# Side-chain preferences of a nanobody against a VOC domain-containing protein

The target was a VOC domain-containing protein from Actinomycetota, possibly one domain of a larger chain. Its site comprised two helical stretches with neighbouring loops and strands.

Target sequence: MLVGLGHVDLVCRDLERSLAFYASVLGPLGLQPPVLFEGERGEQIHYLRFPTAGSGSLGLRQAQEKQAFELYAPGLHHLAFRVESEADVEAAHAAAVDAGAEVLHAPRRWPEYHPTYFATFFLDPDGFRVEVASRGDARLV

Starting nanobody: QVQLVESGGALVQPGGSLRLSCAASGFTIKYKVLRWYRQAPGKEREWVAGMIAAINETSYEDSVKGRFTISRDDARNTVYLQMNSLKPEDTAVYYCNVLAYNDYWGQGTQVTVSS

Here is the predicted structure of the unmutated complex.
Amino acid sequence: MLVGLGHVDLVCRDLERSLAFYASVLGPLGLQPPVLFEGERGEQIHYLRFPTAGSGSLGLRQAQEKQAFELYAPGLHHLAFRVESEADVEAAHAAAVDAGAEVLHAPRRWPEYHPTYFATFFLDPDGFRVEVASRGDARLV
Amino acid sequence: QVQLVESGGALVQPGGSLRLSCAASGFTIKYKVLRWYRQAPGKEREWVAGMIAAINETSYEDSVKGRFTISRDDARNTVYLQMNSLKPEDTAVYYCNVLAYNDYWGQGTQVTVSS
Repeated sequence: MLVGLGHVDLVCRDLERSLAFYASVLGPLGLQPPVLFEGERGEQIHYLRFPTAGSGSLGLRQAQEKQAFELYAPGLHHLAFRVESEADVEAAHAAAVDAGAEVLHAPRRWPEYHPTYFATFFLDPDGFRVEVASRGDARLV
Repeated sequence: QVQLVESGGALVQPGGSLRLSCAASGFTIKYKVLRWYRQAPGKEREWVAGMIAAINETSYEDSVKGRFTISRDDARNTVYLQMNSLKPEDTAVYYCNVLAYNDYWGQGTQVTVSS
């Protein structure tokens, strides 16, 4: 039986910058400190576990090529981090602003997705689109 | 209004010590990358010390290792550089840098080591 997404590894142009960014934005929401692993090329991988048991992790790796991320090229469009409440979405947005991120959408409802969907969108340091979302205190039905 | 303000630069004799401070306002330094740079007259700005706060890891340029210590106080939102056993070649303007999404720079504080 499928249980969920285990992890997603992001390739970062500046690993230190990305570590600081994700720790700043998601650390206060329970993203765990990085644990170091070794990749198949001997490279360092920083895995930051989500706080809920079995909910997976975010991996960060240093880019080995200089090519920029291209949002609408074949690949990954964005990641959404699920949080428990609208207050958590507001906190992620405030932390992203504190870190200096470009905000694409301030926290608001997105009824086109679900009646209680509440989310904010911003860019990470590589221009990768990040969403933080809750389905709020209202009914998910 | 993001601002970094360095202080503590002074004239000191060789072998002396100084503690530089860098007060941040308009954003928090917790989880960020904290760095000190210096620029001597007629030279390019050079990295001196750094801290990756998220993993509490420090690093130093070879010529200052063992003499300089970077630290932080998250409650005061302040970065420090303790400089011991100062030498004439440490004479420079010292700059604080904080990194997350953007780079933030202070205006610098002058350190002069001379008898």

All structures, and all judgements of whether a mutation strengthened, weakened or maintained binding, came from computation rather than measurement. Residues were numbered sequentially along each chain, not by an antibody scheme. Each trial mutated the incumbent, the best design up to that point. Below, target residues are labelled as such, and all others belong to the binder.

## CDR1 and CDR3 along the helices

Trial 1 combined Y to F at position 31 with Y to W at position 101, and ranked far worse than the starting design. Y31 had rested against target A23, S24 and P28. Y101 had lain among target F21, G100, A101, D124 and P125, with backbone hydrogen bonds to target R17 and A99. The variant could not be placed reliably, and the effect of the missing hydroxyl at 31 could not be separated from that of the larger ring at 101.

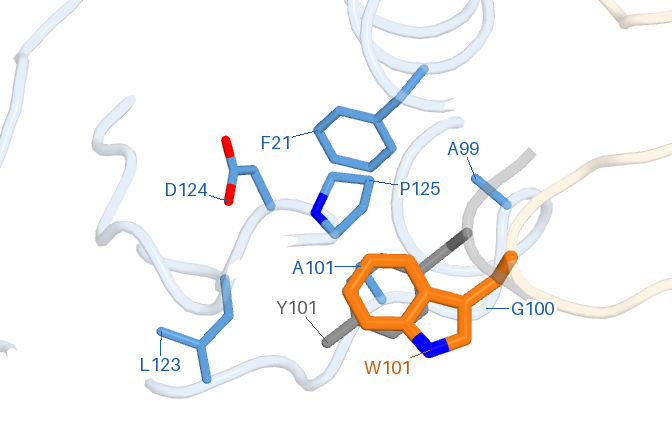
Y to W at position 101 near target F21, D124 and P125, with the old side chain gray, the new one orange and target residues blue. Throughout, dashed lines are the polar contacts of just the one model drawn; some don't hold up in repeat predictions, and the text doesn't count them.

In trial 2, N to G at position 102 was expected to reduce affinity greatly. N102 had hydrogen-bonded to the backbone of target G100, and no dependable binding mode emerged without it. Glycine removed that side chain and may also have made CDR3 too flexible.

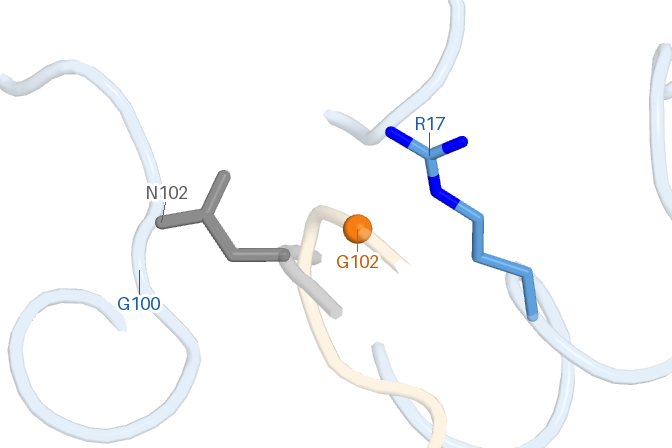
N to G at position 102, with target R17 and G100.

Trial 3, V to N at position 33, ranked far worse. V33 had packed against target E16, whereas the variant's placement was uncertain. A polar amide probably made a poor substitute for a compact hydrophobic group, since burying it costs hydrogen bonds to water.

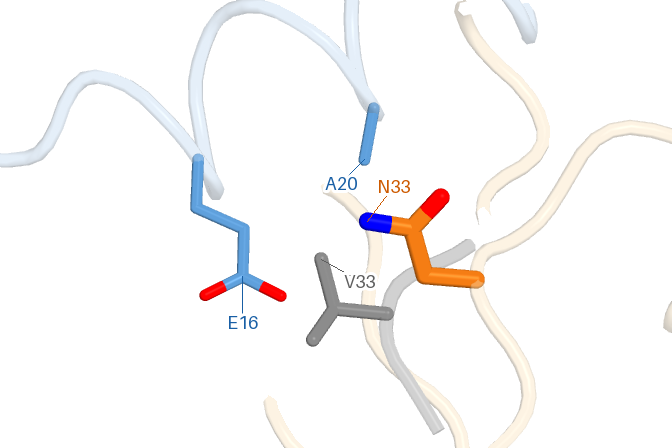
V to N at position 33, beside target E16 and A20.

Y to Q at position 31, in trial 4, was expected to reduce affinity sharply. No convincing complex was obtained. Flexible glutamine presumably could not reproduce the flat surface that tyrosine had offered to target A23, S24 and P28. The starting design remained the incumbent.

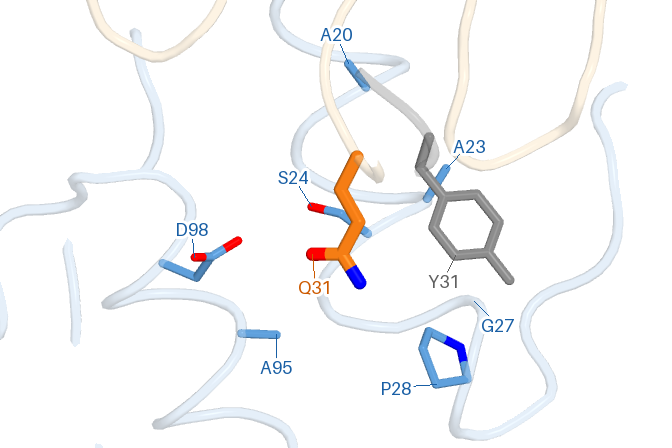
Y to Q at position 31, facing target A23, S24 and P28.

Trial 5 introduced L to M at position 99, which ranked better and became the incumbent. L99 had contacted target R17, while M99 reached both target E16 and R17. Its longer, unbranched chain may have fitted more easily along the aliphatic parts of these charged residues. Elsewhere, A100 gained packing against target A20 and N102 against target G100, while F27 lost most of its contact with target D98.

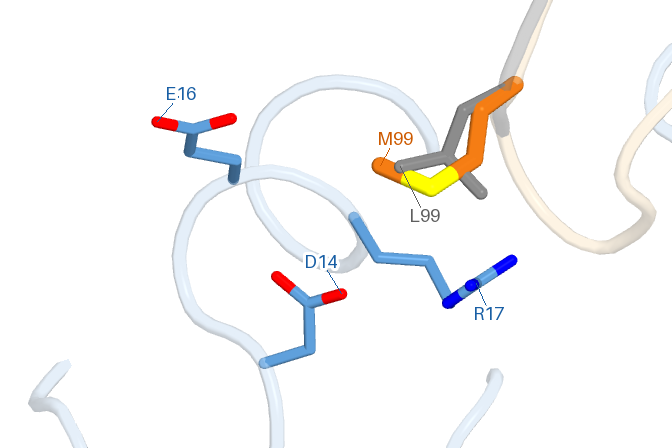
L to M at position 99, with target D14, E16 and R17.

In trial 6, M to V at position 99 ranked far worse than the new incumbent. The model gave no trustworthy arrangement. Valine, shorter than either leucine or methionine, probably lacked the reach to cover target E16 and R17.

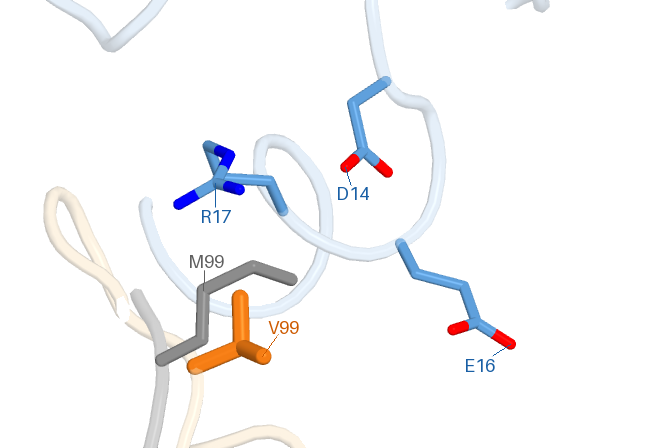
M to V at position 99, with target D14, E16 and R17.

Trial 7 changed Y to M at position 101 and was expected to reduce affinity substantially. Tyrosine had occupied the patch around target F21 and P125, and the variant had no well-defined position on the target. This isolated mutation suggested that hydrophobicity was insufficient there, and that the ring, its hydroxyl or both mattered.

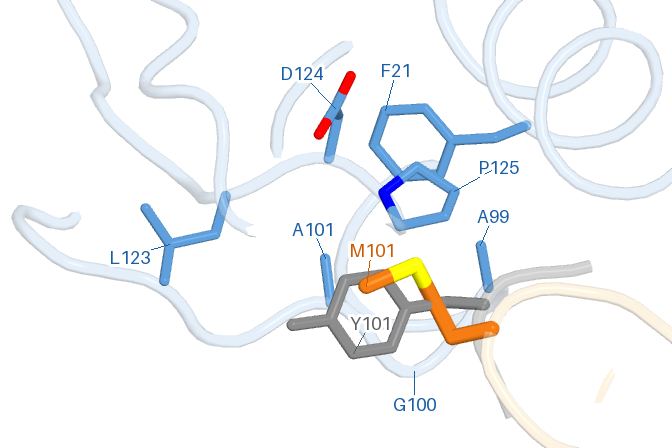
Y to M at position 101, among target F21, A101, D124 and P125.

## CDR1 near target D98 and S24

F to D at position 27 ranked far worse in trial 8. F27 had only grazed target D98, and the variant could not be docked with confidence. Repulsion between the carboxylates was a plausible cause, as was the loss of an aromatic residue that often supports the CDR1 fold.

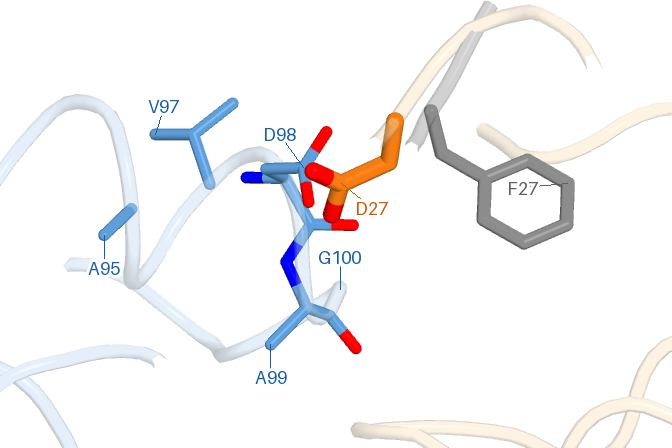
F to D at position 27 near target V97 and D98, with the variant superimposed on the earlier design's pose.

Trial 9, F to K at position 27, ranked worse. Where phenylalanine had made marginal contact, K27 packed against target D98 and hydrogen-bonded to the backbone of target V97 and D98, although N102 lost its packing on target G100. The added contacts did not explain the decline, which might instead have reflected a structural role for F27.

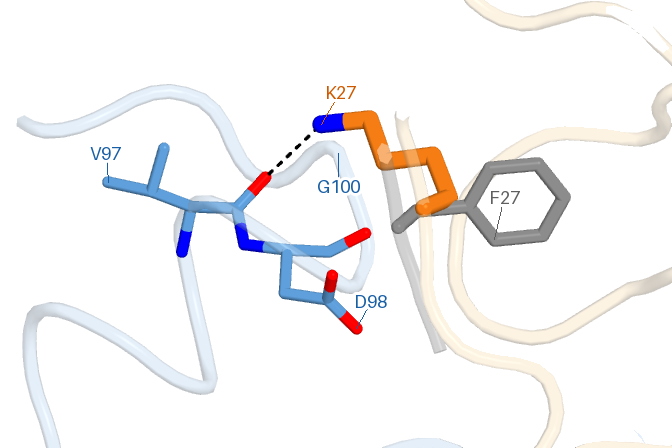
F to K at position 27, with target V97, D98 and G100.

In trial 10, Y to V at position 31 was expected to reduce affinity markedly. The incumbent's tyrosine spanned target A23, S24, G27 and P28, but no reliable contacts could be assigned to valine. Together with the glutamine result, this pointed to a need for a broad ring.

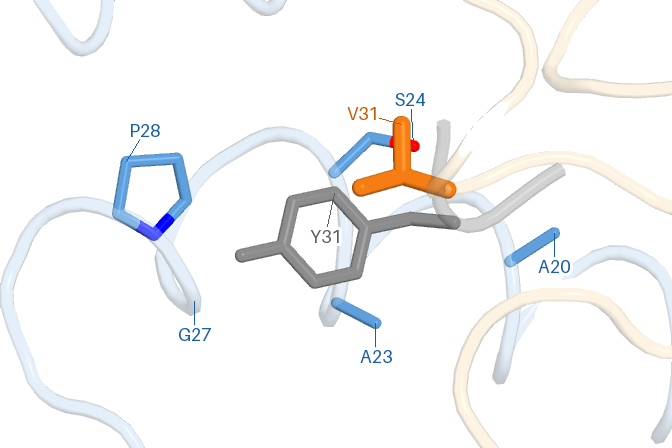
Y to V at position 31 near target A23, S24, G27 and P28, with the variant overlaid on the earlier design's pose.

Trial 11 made the mutation K to R at position 32 and ranked far worse, leaving the M99 design as incumbent. K32 had formed a salt bridge with target D98 and packed against target A99; the variant's binding mode was unresolved. Because the charge was conserved, the bulk or geometry of the guanidinium group was the likelier problem.

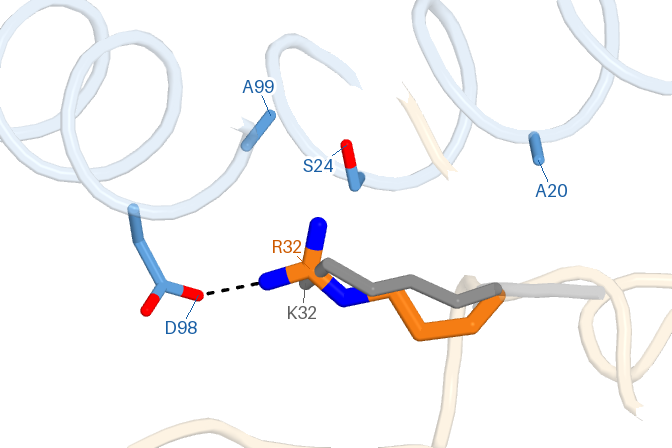
K to R at position 32, with target S24, D98 and A99.

## The CDR3 edge and the CDR1–CDR2 face

Trial 12 paired N to R at position 102 with Y to T at position 104. The pair was expected to enhance affinity and joined M99 in the incumbent. R102 kept the main-chain hydrogen bond to target A99 and the packing on target G100 that asparagine had made. It exchanged a hydrogen bond to the backbone of target G100 for one to that of target D98, and added packing against target A99. Y104 had only brushed target D98, A99 and G100, and T104 made no persistent contact. Arginine may have suited the exposed carbonyls at the helix end, but neither mutation was tested alone.

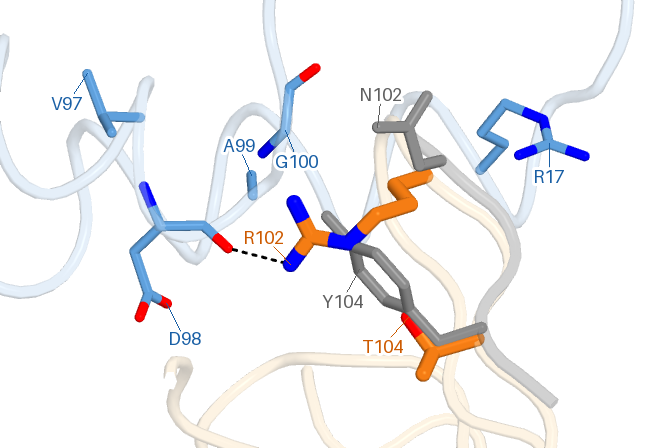
N to R at position 102 and Y to T at position 104, near target D98, A99 and G100.

In trial 13, V to M at position 33 together with I to V at position 52 ranked worse. Both original residues had packed against target E16. M33 merely skimmed target E16 and A20, and V52 had no consistent contact. Looser packing around the glutamate probably contributed, though the share of each mutation was unknown.

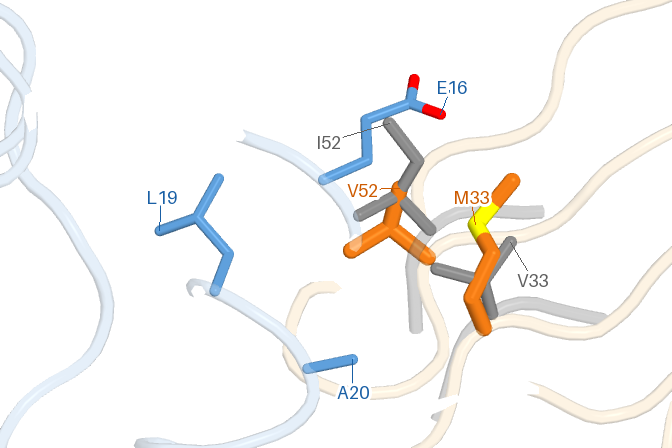
V to M at position 33 and I to V at position 52, with target E16, L19 and A20.

Trial 14 combined F to H at position 27 with Y to I at position 101, and was expected to reduce affinity greatly. H27, like phenylalanine, scarcely met target D98. I101 retained the backbone hydrogen bonds and much of the packing of tyrosine, but no longer packed against target A99 or D124. T28 also lost packing on target D98, and K32 on target A99. The result was consistent with a preference for Y101, although H27 could have contributed.

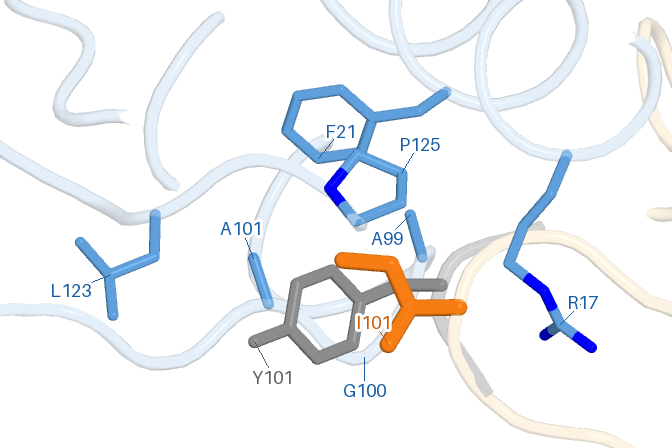
Y to I at position 101, among target R17, F21, A99 and P125.

A to F at position 54 ranked better in trial 15 and was carried forward. Alanine had made only glancing contact with target L19, A23 and P34. Phenylalanine lay against target A23, Q32, P33, P34 and L48, apparently covering a largely nonpolar patch that a methyl group could hardly reach.

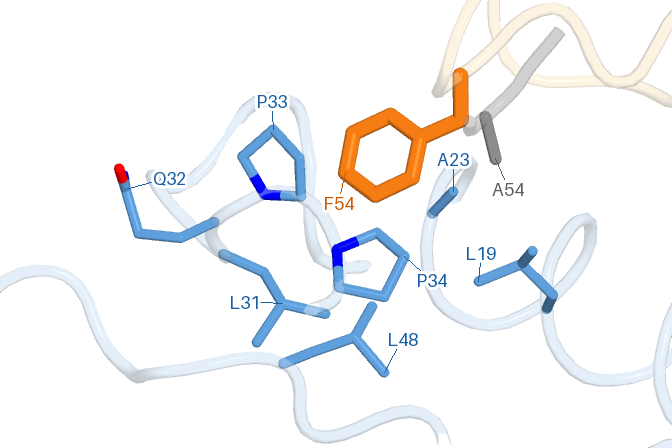
A to F at position 54, with target A23, Q32, P33, P34 and L48.

Trial 16, Y to H at position 31, was expected to reduce affinity relative to the F54 incumbent. H31 preserved the contacts with target A23, S24 and P28 but lost that with target G27. The smaller, more polar ring seemed to replace tyrosine only in part. The penalty was milder than for glutamine or valine, although those were tested on earlier incumbents.

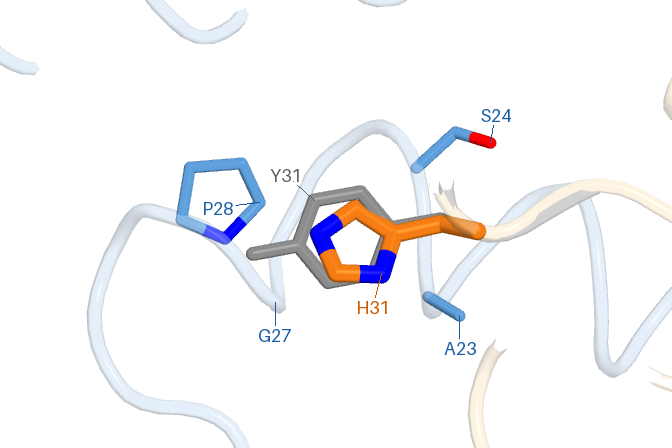
Y to H at position 31, facing target A23, S24, G27 and P28.

## The whole interface

The best design came from trial 15 and ranked far better than the start, with a confidently predicted interface. It carried A to F at position 54, L to M at position 99, N to R at position 102 and Y to T at position 104.

Final nanobody: QVQLVESGGALVQPGGSLRLSCAASGFTIKYKVLRWYRQAPGKEREWVAGMIAFINETSYEDSVKGRFTISRDDARNTVYLQMNSLKPEDTAVYYCNVMAYRDTWGQGTQVTVSS

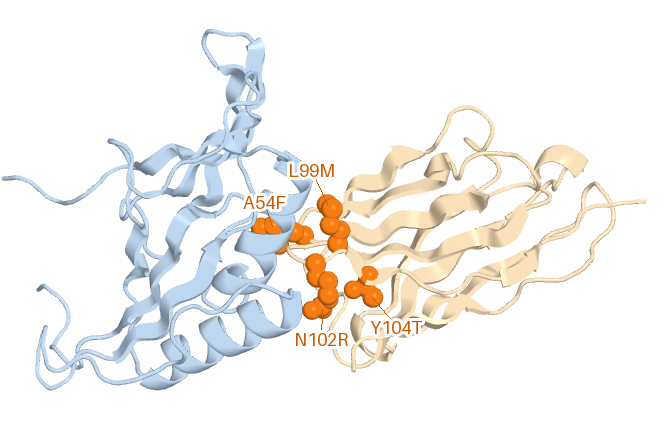
The final complex, with the target pale blue, the binder pale orange and side chains that differ from the start as orange spheres.

The predictions favored aromatic side chains on the target's less polar patches: Y31 across target A23 and P28, F54 against target P33, P34 and L48, and Y101 beside target F21 and P125. Around target E16 and R17, they favored a long, flexible methionine at 99 and retention of the branched hydrophobic V33 and I52. At the helix end near target A99, they preferred R102, accompanied by T104.

Complementary charges completed the modelled interface, with K32 opposite target D98, R35 opposite target E16 and D103 opposite target R17, while T28 hydrogen-bonded to target D98. Of these, only K32 was varied, and even arginine replaced it poorly. The predictions also argued against smaller residues at 31, aliphatic replacements at 101, asparagine at 33, valine at 99, glycine at 102, and either charge in place of F27, despite that residue's slight contact with the target.